Interviewer: The target is a DUF2384 domain-containing protein from Pseudomonadota, possibly just one domain of it.

Target sequence: MSTTPHHDDFAKVLAAALEVQPDQQRAEIFIKIEPIAAFGGRTLLQLVAEGRTDAAISYLESISSGFEG

Starting nanobody: QVQLQESGGGLVQAGGSLRLTCALSERNDNILELGWFRQPPGKEREFVASLKVAFSSTHYTDSVKGRFTISRDNAENTLYLQMNSLKTEDTAVYYCAARVIDPRRGGETYYYWGQGTQVTVSS

Modelled complex:
């Protein structure tokens, strides 16, 4: 397992995504592929690569918190 | 700004069905979640069903599972609640709601509500 911040950051984003979508394969596809309008069409993976991991996590937490939030 | 307008409420006998419709004023790519709430007479507003845009996942309060179905039509910018096997305890004002993220305001979420539509279930 890599100890680089980039690798650890992906794991953090995946953990947040699994709160929204428990299927790991679908969660990983979402992180890597899905363009997010709120971020100008960037994917969550692109946010991580740009050093914006906290923004990616906050976005996913906004989804998972729901109306009762 | 997202404006929501419910329709489809009315008087129905127990065991019957109704389909509620919520028209959204415009397409909004920043909608995170759409939902239905209801306020029974003399009670607090309560959650009924929601649909999260990411993964199109749905959630229901226990009392409506198997009887109600939330869905949407992106082409018509419309949210639906199909209500089957209605019971007198389903009598309430039903509200549709949207949770929206605003990218210009640091990703804060905002809530928009419709005016409500009355559903009355008679025995």
């Amino acid at each position: 397992m890599s100890t680089t911040p980039h690798h650890d950051d992906f794991a953090k984003v995946l953990a947040a995504a699994l709160e929204v979508q428990p299927d790991q394969q679908r969660a990983e596809i979402f992180i890597k592929i899905e363009p997010i309008a709120a971020f100008g069409g960037r994917t969550l993976l692109q946010l991580v690569a740009e050093g914006r991991t906290d923004a990616a996590i906050s976005y996913l937490e906004s989804i998972s918190s729901g109306f009762e939030g | 700004q997202v404006q929501l307008q419910e329709s489809g409420g009315g008087l129905v006998q127990a065991g019957g069905s109704l389909r509620l419709t919520c028209a959204l004023s415009e397409r909004n790519d920043n909608i995170l979640e759409l939902g239905w709430f209801r306020q029974p007479p003399g009670k607090e507003r309560e959650f009924v069903a929601s649909l999260k845009v990411a993964f199109s996942s749905t959630h229901y309060t226990d009392s409506v599972k198997g009887r109600f179905t939330i869905s949407r039509d992106n082409a018509e910018n419309t949210l639906y609640l199909q209500m089957n096997s209605l019971k007198t305890e389903d009598t309430a004002v039903y509200y549709c709601a949207a949770r929206v993220i605003d990218p210009r305001r640091g990703g804060e979420t905002y809530y928009y509500w419709g005016q409500g539509t009355q559903v009355t279930v008679s025995s």

The structures and outcomes here all come from computation, with no binding measured.

Take the binder's Ser57Ile, numbering sequentially along each chain. Ser57, in CDR2, has no steady contact with the target. Does the change cost us any binding?

Designer: No, it gains predicted binding and enters the parent sequence, our best design so far. Ile57 just grazes the target's Val20, so a little nonpolar contact may help.

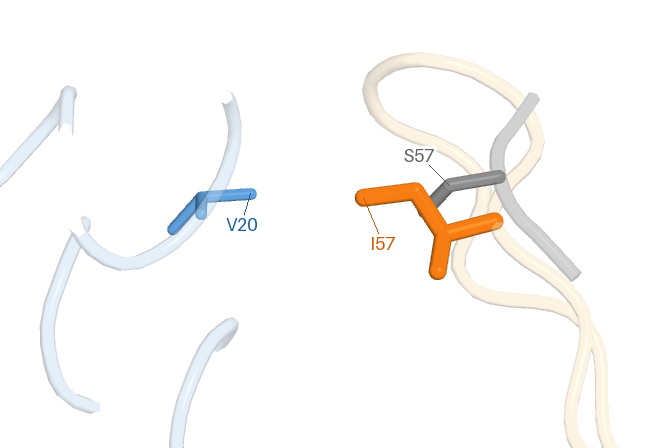
Ser57Ile near the target's Val20, with the old side chain gray, the new one orange and target residues blue. The close-ups each come from a single predicted structure, whose polar contacts are dashed; the text goes by what most predictions agree on, which may be fewer bonds.

Interviewer: In CDR3, Arg99 hydrogen-bonds to the target's Ser62 backbone and rests against Gly66 and Phe67. Does Arg99Leu compromise binding relative to the parent sequence?

Designer: No, the prediction about matches it, and Arg99 stays. Leucine loses the hydrogen bond but keeps both packing contacts, which may be what matters most here.

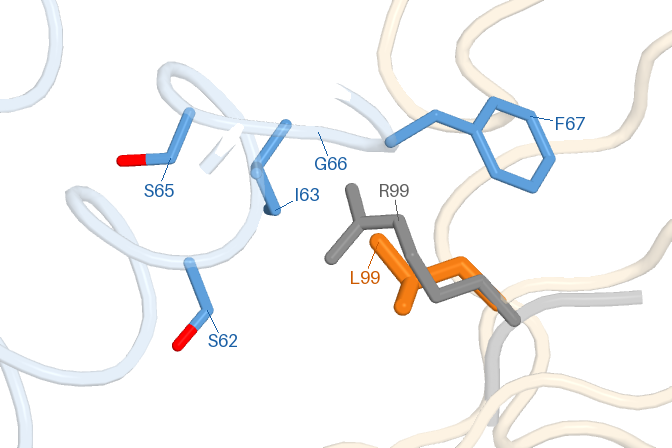
Arg99Leu beside the target's Ser62, Gly66 and Phe67.

Interviewer: Tyr111 in CDR3 also lies against the target's Phe67. Give me a call on Tyr111Trp: keep, cut, or indifferent?

Designer: Cut; predicted binding worsens sharply. Tryptophan still meets Phe67, while the binder's Phe47 and His59 newly reach the target's Phe67 and Glu68. The contacts don't explain the loss, though the larger ring may shift how Phe67 sits.

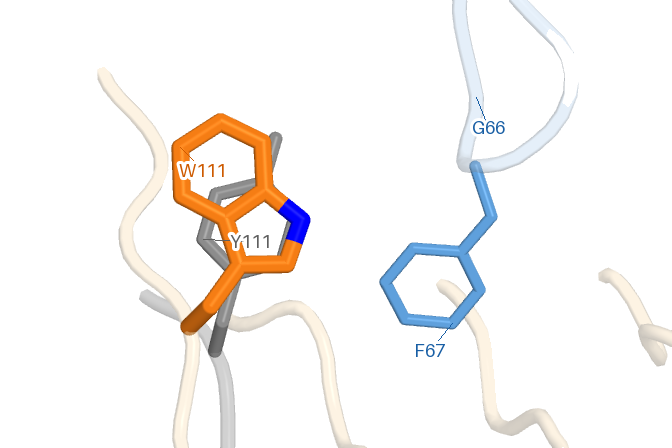
Tyr111Trp beside the target's Gly66 and Phe67.

Interviewer: Back to Arg99, with its bond to the target's Ser62 and packing on Gly66 and Phe67. Does Arg99Asn cost us anything?

Designer: Yes, binding is predicted to drop. Asparagine retains only Phe67. Since leucine manages without the hydrogen bond, the likelier problem is having less nonpolar surface to cover Gly66.

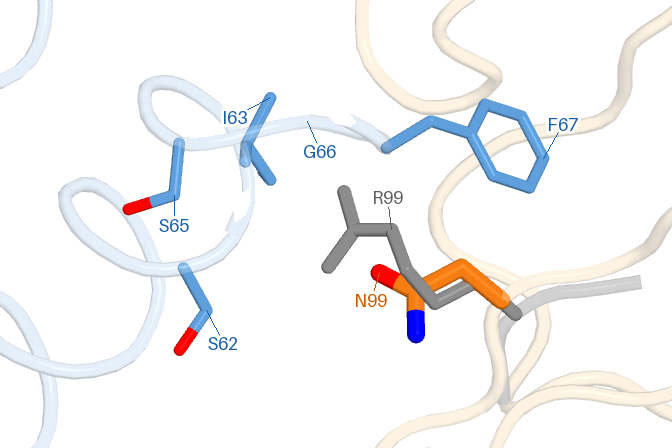
Arg99Asn beside the target's Ser62, Gly66 and Phe67.

Interviewer: Ile101 in CDR3 touches the target's Tyr59. Does Ile101Tyr compromise binding?

Designer: No, it's a predicted improvement, and it joins the parent sequence. Tyrosine keeps Tyr59 and adds the target's Ala38, Phe39 and Ser62, although the binder's Asp29 leaves Ala37. The broad ring seems to bridge a target loop and helix that isoleucine cannot span.

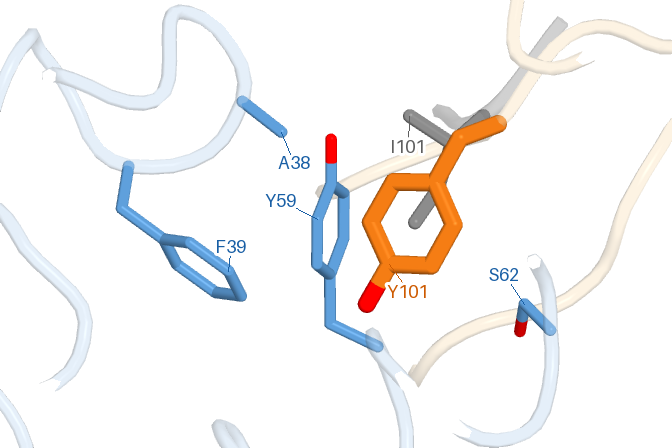
Ile101Tyr among the target's Ala38, Phe39, Tyr59 and Ser62.

Interviewer: With Tyr101 covering that patch, what's your call on Tyr101Glu?

Designer: Cut; modelled binding is far worse. Glutamate trades the ring's packing for a hydrogen bond to the target's Ser62, and the binder's Asn30 loses its bond to Ala38. A charge probably suits this largely nonpolar patch badly.

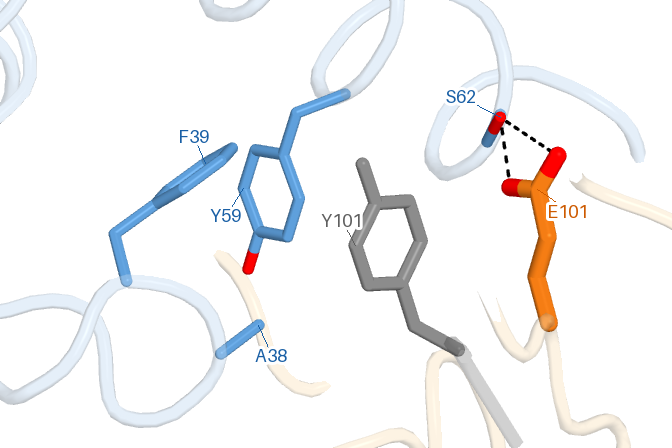
Tyr101Glu among the target's Ala38, Phe39, Tyr59 and Ser62.

Interviewer: Phe55 in CDR2 nestles against the target's Val20, Gln21, Arg26 and Phe30. Is there a cost to Phe55Gln?

Designer: Yes, a large predicted loss. The variant can't be placed on the target with confidence, so there are no new contacts to describe. I infer that the ring is an anchor that a flexible polar chain cannot replace.

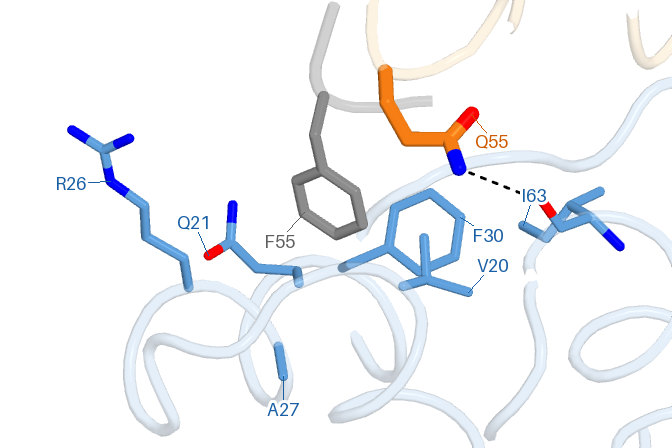
Phe55Gln with the target's Val20, Gln21, Arg26 and Phe30.

Interviewer: Tyr101 still spans the target's Ala38, Phe39, Tyr59 and Ser62. Does Tyr101Lys compromise binding?

Designer: Yes, the prediction is worse, so tyrosine stays. Like glutamate, lysine bonds to Ser62 but gives up the packing, and the binder's Asn30 again loses its bond. With both charges doing poorly, the missing ring looks like the shared cause.

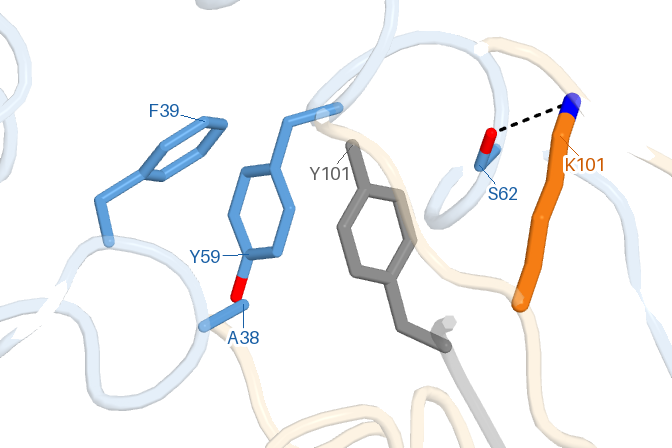
Tyr101Lys among the target's Ala38, Phe39, Tyr59 and Ser62.

Interviewer: Asn30 in CDR1 touches the target's Ala38 and hydrogen-bonds to its backbone. Keep, cut, or indifferent on Asn30Ile?

Designer: Cut; expected binding falls steeply. Isoleucine contacts the target's Ala37 and Ala38, but its side chain cannot hydrogen-bond. That exposed loop backbone seems to need a polar partner more than extra packing.

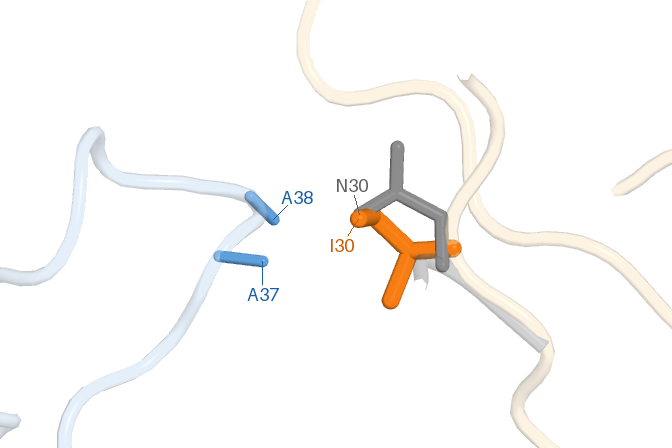
Asn30Ile beside the target's Ala37 and Ala38.

Interviewer: Tyr101Phe removes the hydroxyl from the ring lying on the target's Ala38, Phe39, Tyr59 and Ser62. Does that cost anything?

Designer: No cost; predicted binding holds, and the parent sequence keeps tyrosine. Phenylalanine touches the same residues, suggesting that the ring does the work and the hydroxyl adds little.

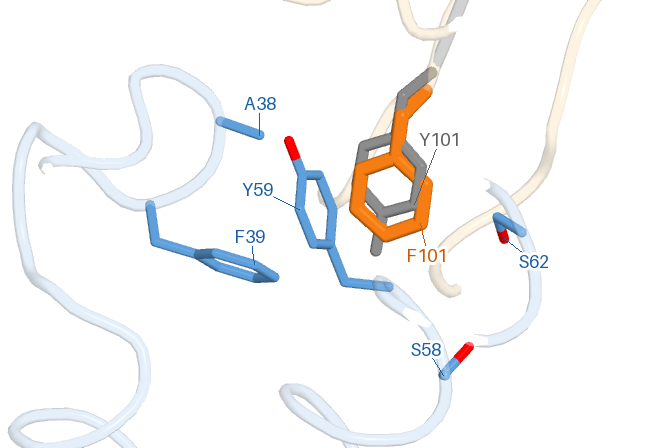
Tyr101Phe among the target's Ala38, Phe39, Tyr59 and Ser62.

Interviewer: Lys52 in CDR2 leans on the target's Ile63 and Ser64. Does Lys52Arg compromise binding?

Designer: Yes, it computes as worse, so lysine stays. Arginine keeps both contacts and adds hydrogen bonds to both backbones, so the contacts don't account for the result. Extra bonds alone are no guarantee of a better prediction.

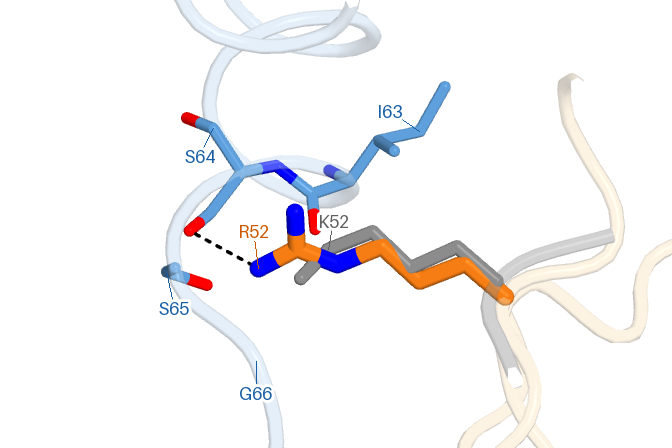
Lys52Arg beside the target's Ile63 and Ser64.

Interviewer: Arg99 now bonds to the backbones of the target's Ser62 and Ile63 while covering Gly66 and Phe67. Your call on Arg99Pro?

Designer: Cut; predicted binding is much worse, and no reliable bound arrangement emerges. Proline has little reach and restricts the backbone, so it may both forfeit the packing that leucine preserves and distort CDR3.

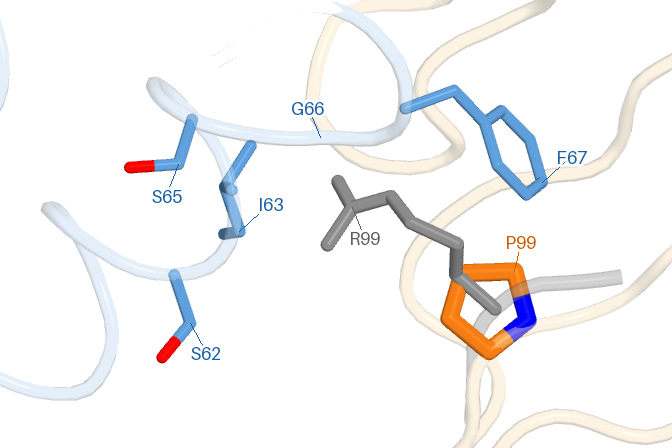
Arg99Pro with the target's Ser62, Ile63, Gly66 and Phe67.

Interviewer: Ser50 in CDR2 borders the target's Phe67. Does Ser50Arg cost us binding?

Designer: Yes, modelled binding declines, and serine stays. Arginine still touches Phe67, while the binder's Lys52 swaps its Ser64 contact for a bond to the Ile63 backbone. A long charged chain may crowd the pocket around Phe67.

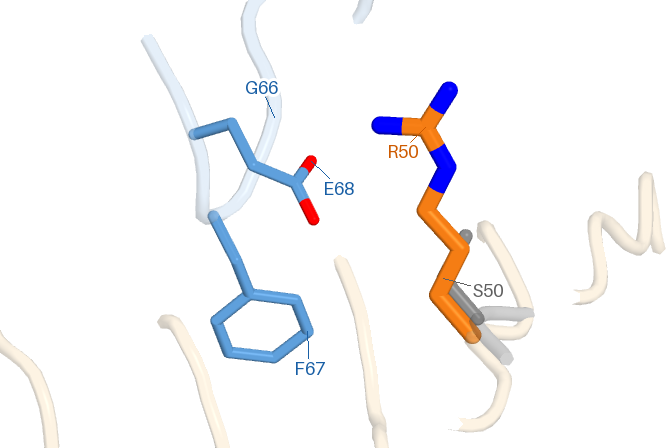
Ser50Arg near the target's Gly66, Phe67 and Glu68.

Interviewer: Return to Phe55, against the target's Val20, Gln21, Arg26 and Phe30. Does Phe55Trp compromise binding?

Designer: No, predicted binding improves, and the parent sequence takes it. Tryptophan keeps Val20, Gln21 and Phe30, reaches Ala27, and hydrogen-bonds to the Arg26 backbone. It probably wins by adding a donor on a larger ring, whereas glutamine offers polarity with no ring.

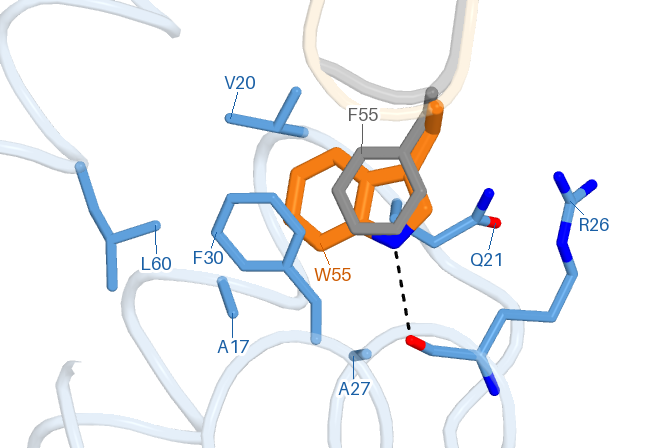
Phe55Trp among the target's Val20, Gln21, Arg26, Ala27 and Phe30.

Interviewer: Next door, the binder's Ala54 touches the target's Phe30. Keep, cut, or indifferent on Ala54Val?

Designer: Cut; the prediction worsens. Valine adds the target's Ile63, but the binder's Trp55 loses its Arg26 bond and Ala27 contact. The branched side chain seems to nudge its neighbor out of place.

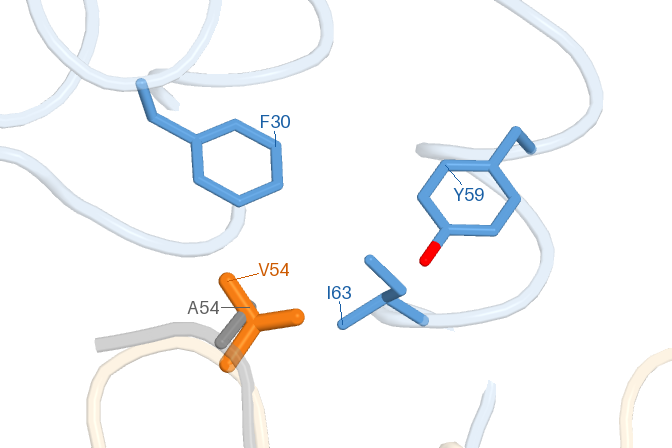
Ala54Val near the target's Phe30, Tyr59 and Ile63.

Interviewer: In this parent sequence, Arg99 bonds to the target's Ser62, Ile63 and Gly66 backbones and packs against Gly66 and Phe67. Does Arg99Leu cost anything here?

Designer: No, predicted binding holds again, and arginine stays. Leucine drops those bonds but preserves the packing. Elsewhere, the binder's Tyr111 gains a bond to the Phe67 backbone and Lys52 loses its contacts, so gains and losses may balance.

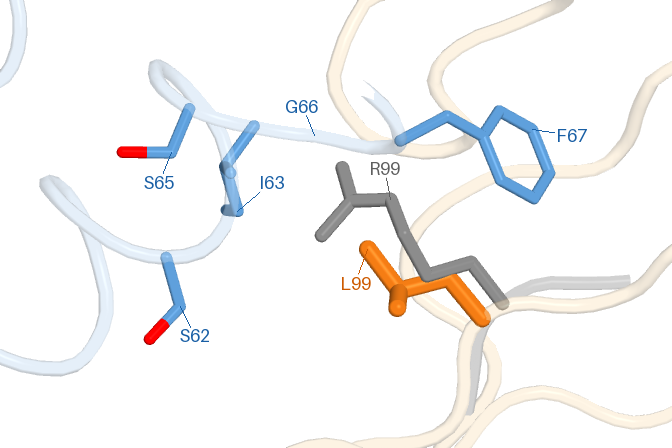
Arg99Leu beside the target's Ser62, Ile63, Gly66 and Phe67.

Interviewer: Glu108 in CDR3 has no lasting target contact. Does Glu108Arg compromise binding?

Designer: No, it about matches the parent sequence in the prediction and isn't carried forward. Arginine makes no steady contact either, which probably explains why reversing the charge matters so little.

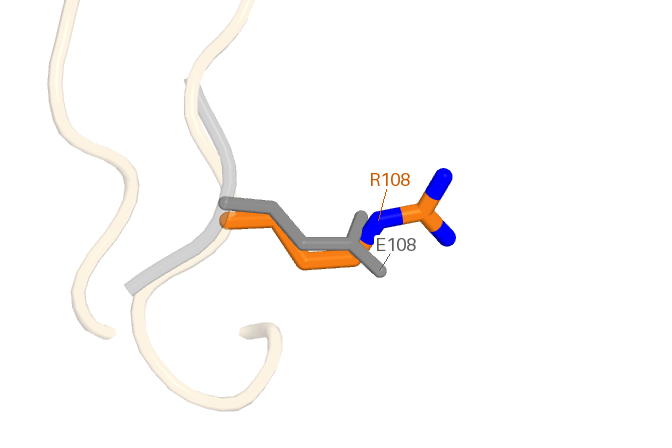
Glu108Arg, with no target residue close enough to draw.

Interviewer: Which design comes out best?

Designer: The one combining Ser57Ile, Ile101Tyr and Phe55Trp. It is predicted to bind far better than the starting nanobody, with a confidently modelled interface.

Final sequence: QVQLQESGGGLVQAGGSLRLTCALSERNDNILELGWFRQPPGKEREFVASLKVAWSITHYTDSVKGRFTISRDNAENTLYLQMNSLKTEDTAVYYCAARVYDPRRGGETYYYWGQGTQVTVSS

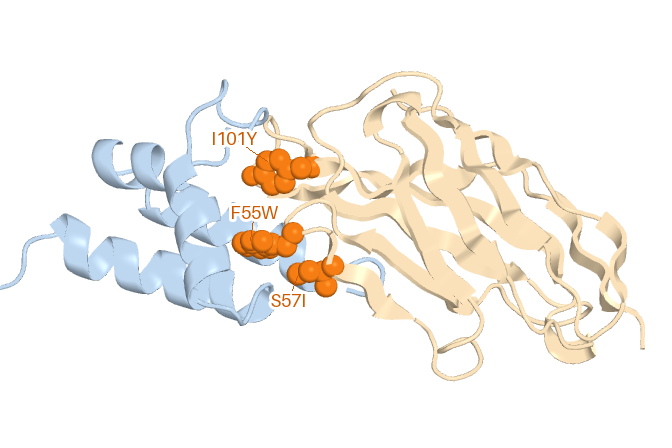
The whole final complex, with the target pale blue, the binder pale orange and the changed side chains as orange spheres.

Interviewer: What does this target want from a binder?

Designer: The predictions favor aromatic anchors at binder positions 55 and 101. Tryptophan does best at 55, against the target's Val20, Gln21, Ala27 and Phe30, with a bond to the Arg26 backbone. Tyrosine or phenylalanine suits 101, across the target's Ala38, Tyr59 and Ser62. Isoleucine at 57 helps, perhaps through Val20, and the binder's Asn30 is worth keeping for its backbone bond to Ala38.

The target's Phe67 is surrounded by the binder's Glu33, Phe37, Ser50, Ala97, Arg99 and Tyr111. Position 99 takes arginine or leucine, which cover both Gly66 and Phe67, but fares worse with asparagine or proline.

The predictions argue against replacing either anchor with a flexible polar or charged side chain, and against enlarging the binder's Ser50, Lys52, Ala54 or Tyr111 as tried here. Extra bulk appears to pay only where it finds more target surface without disturbing its neighbors.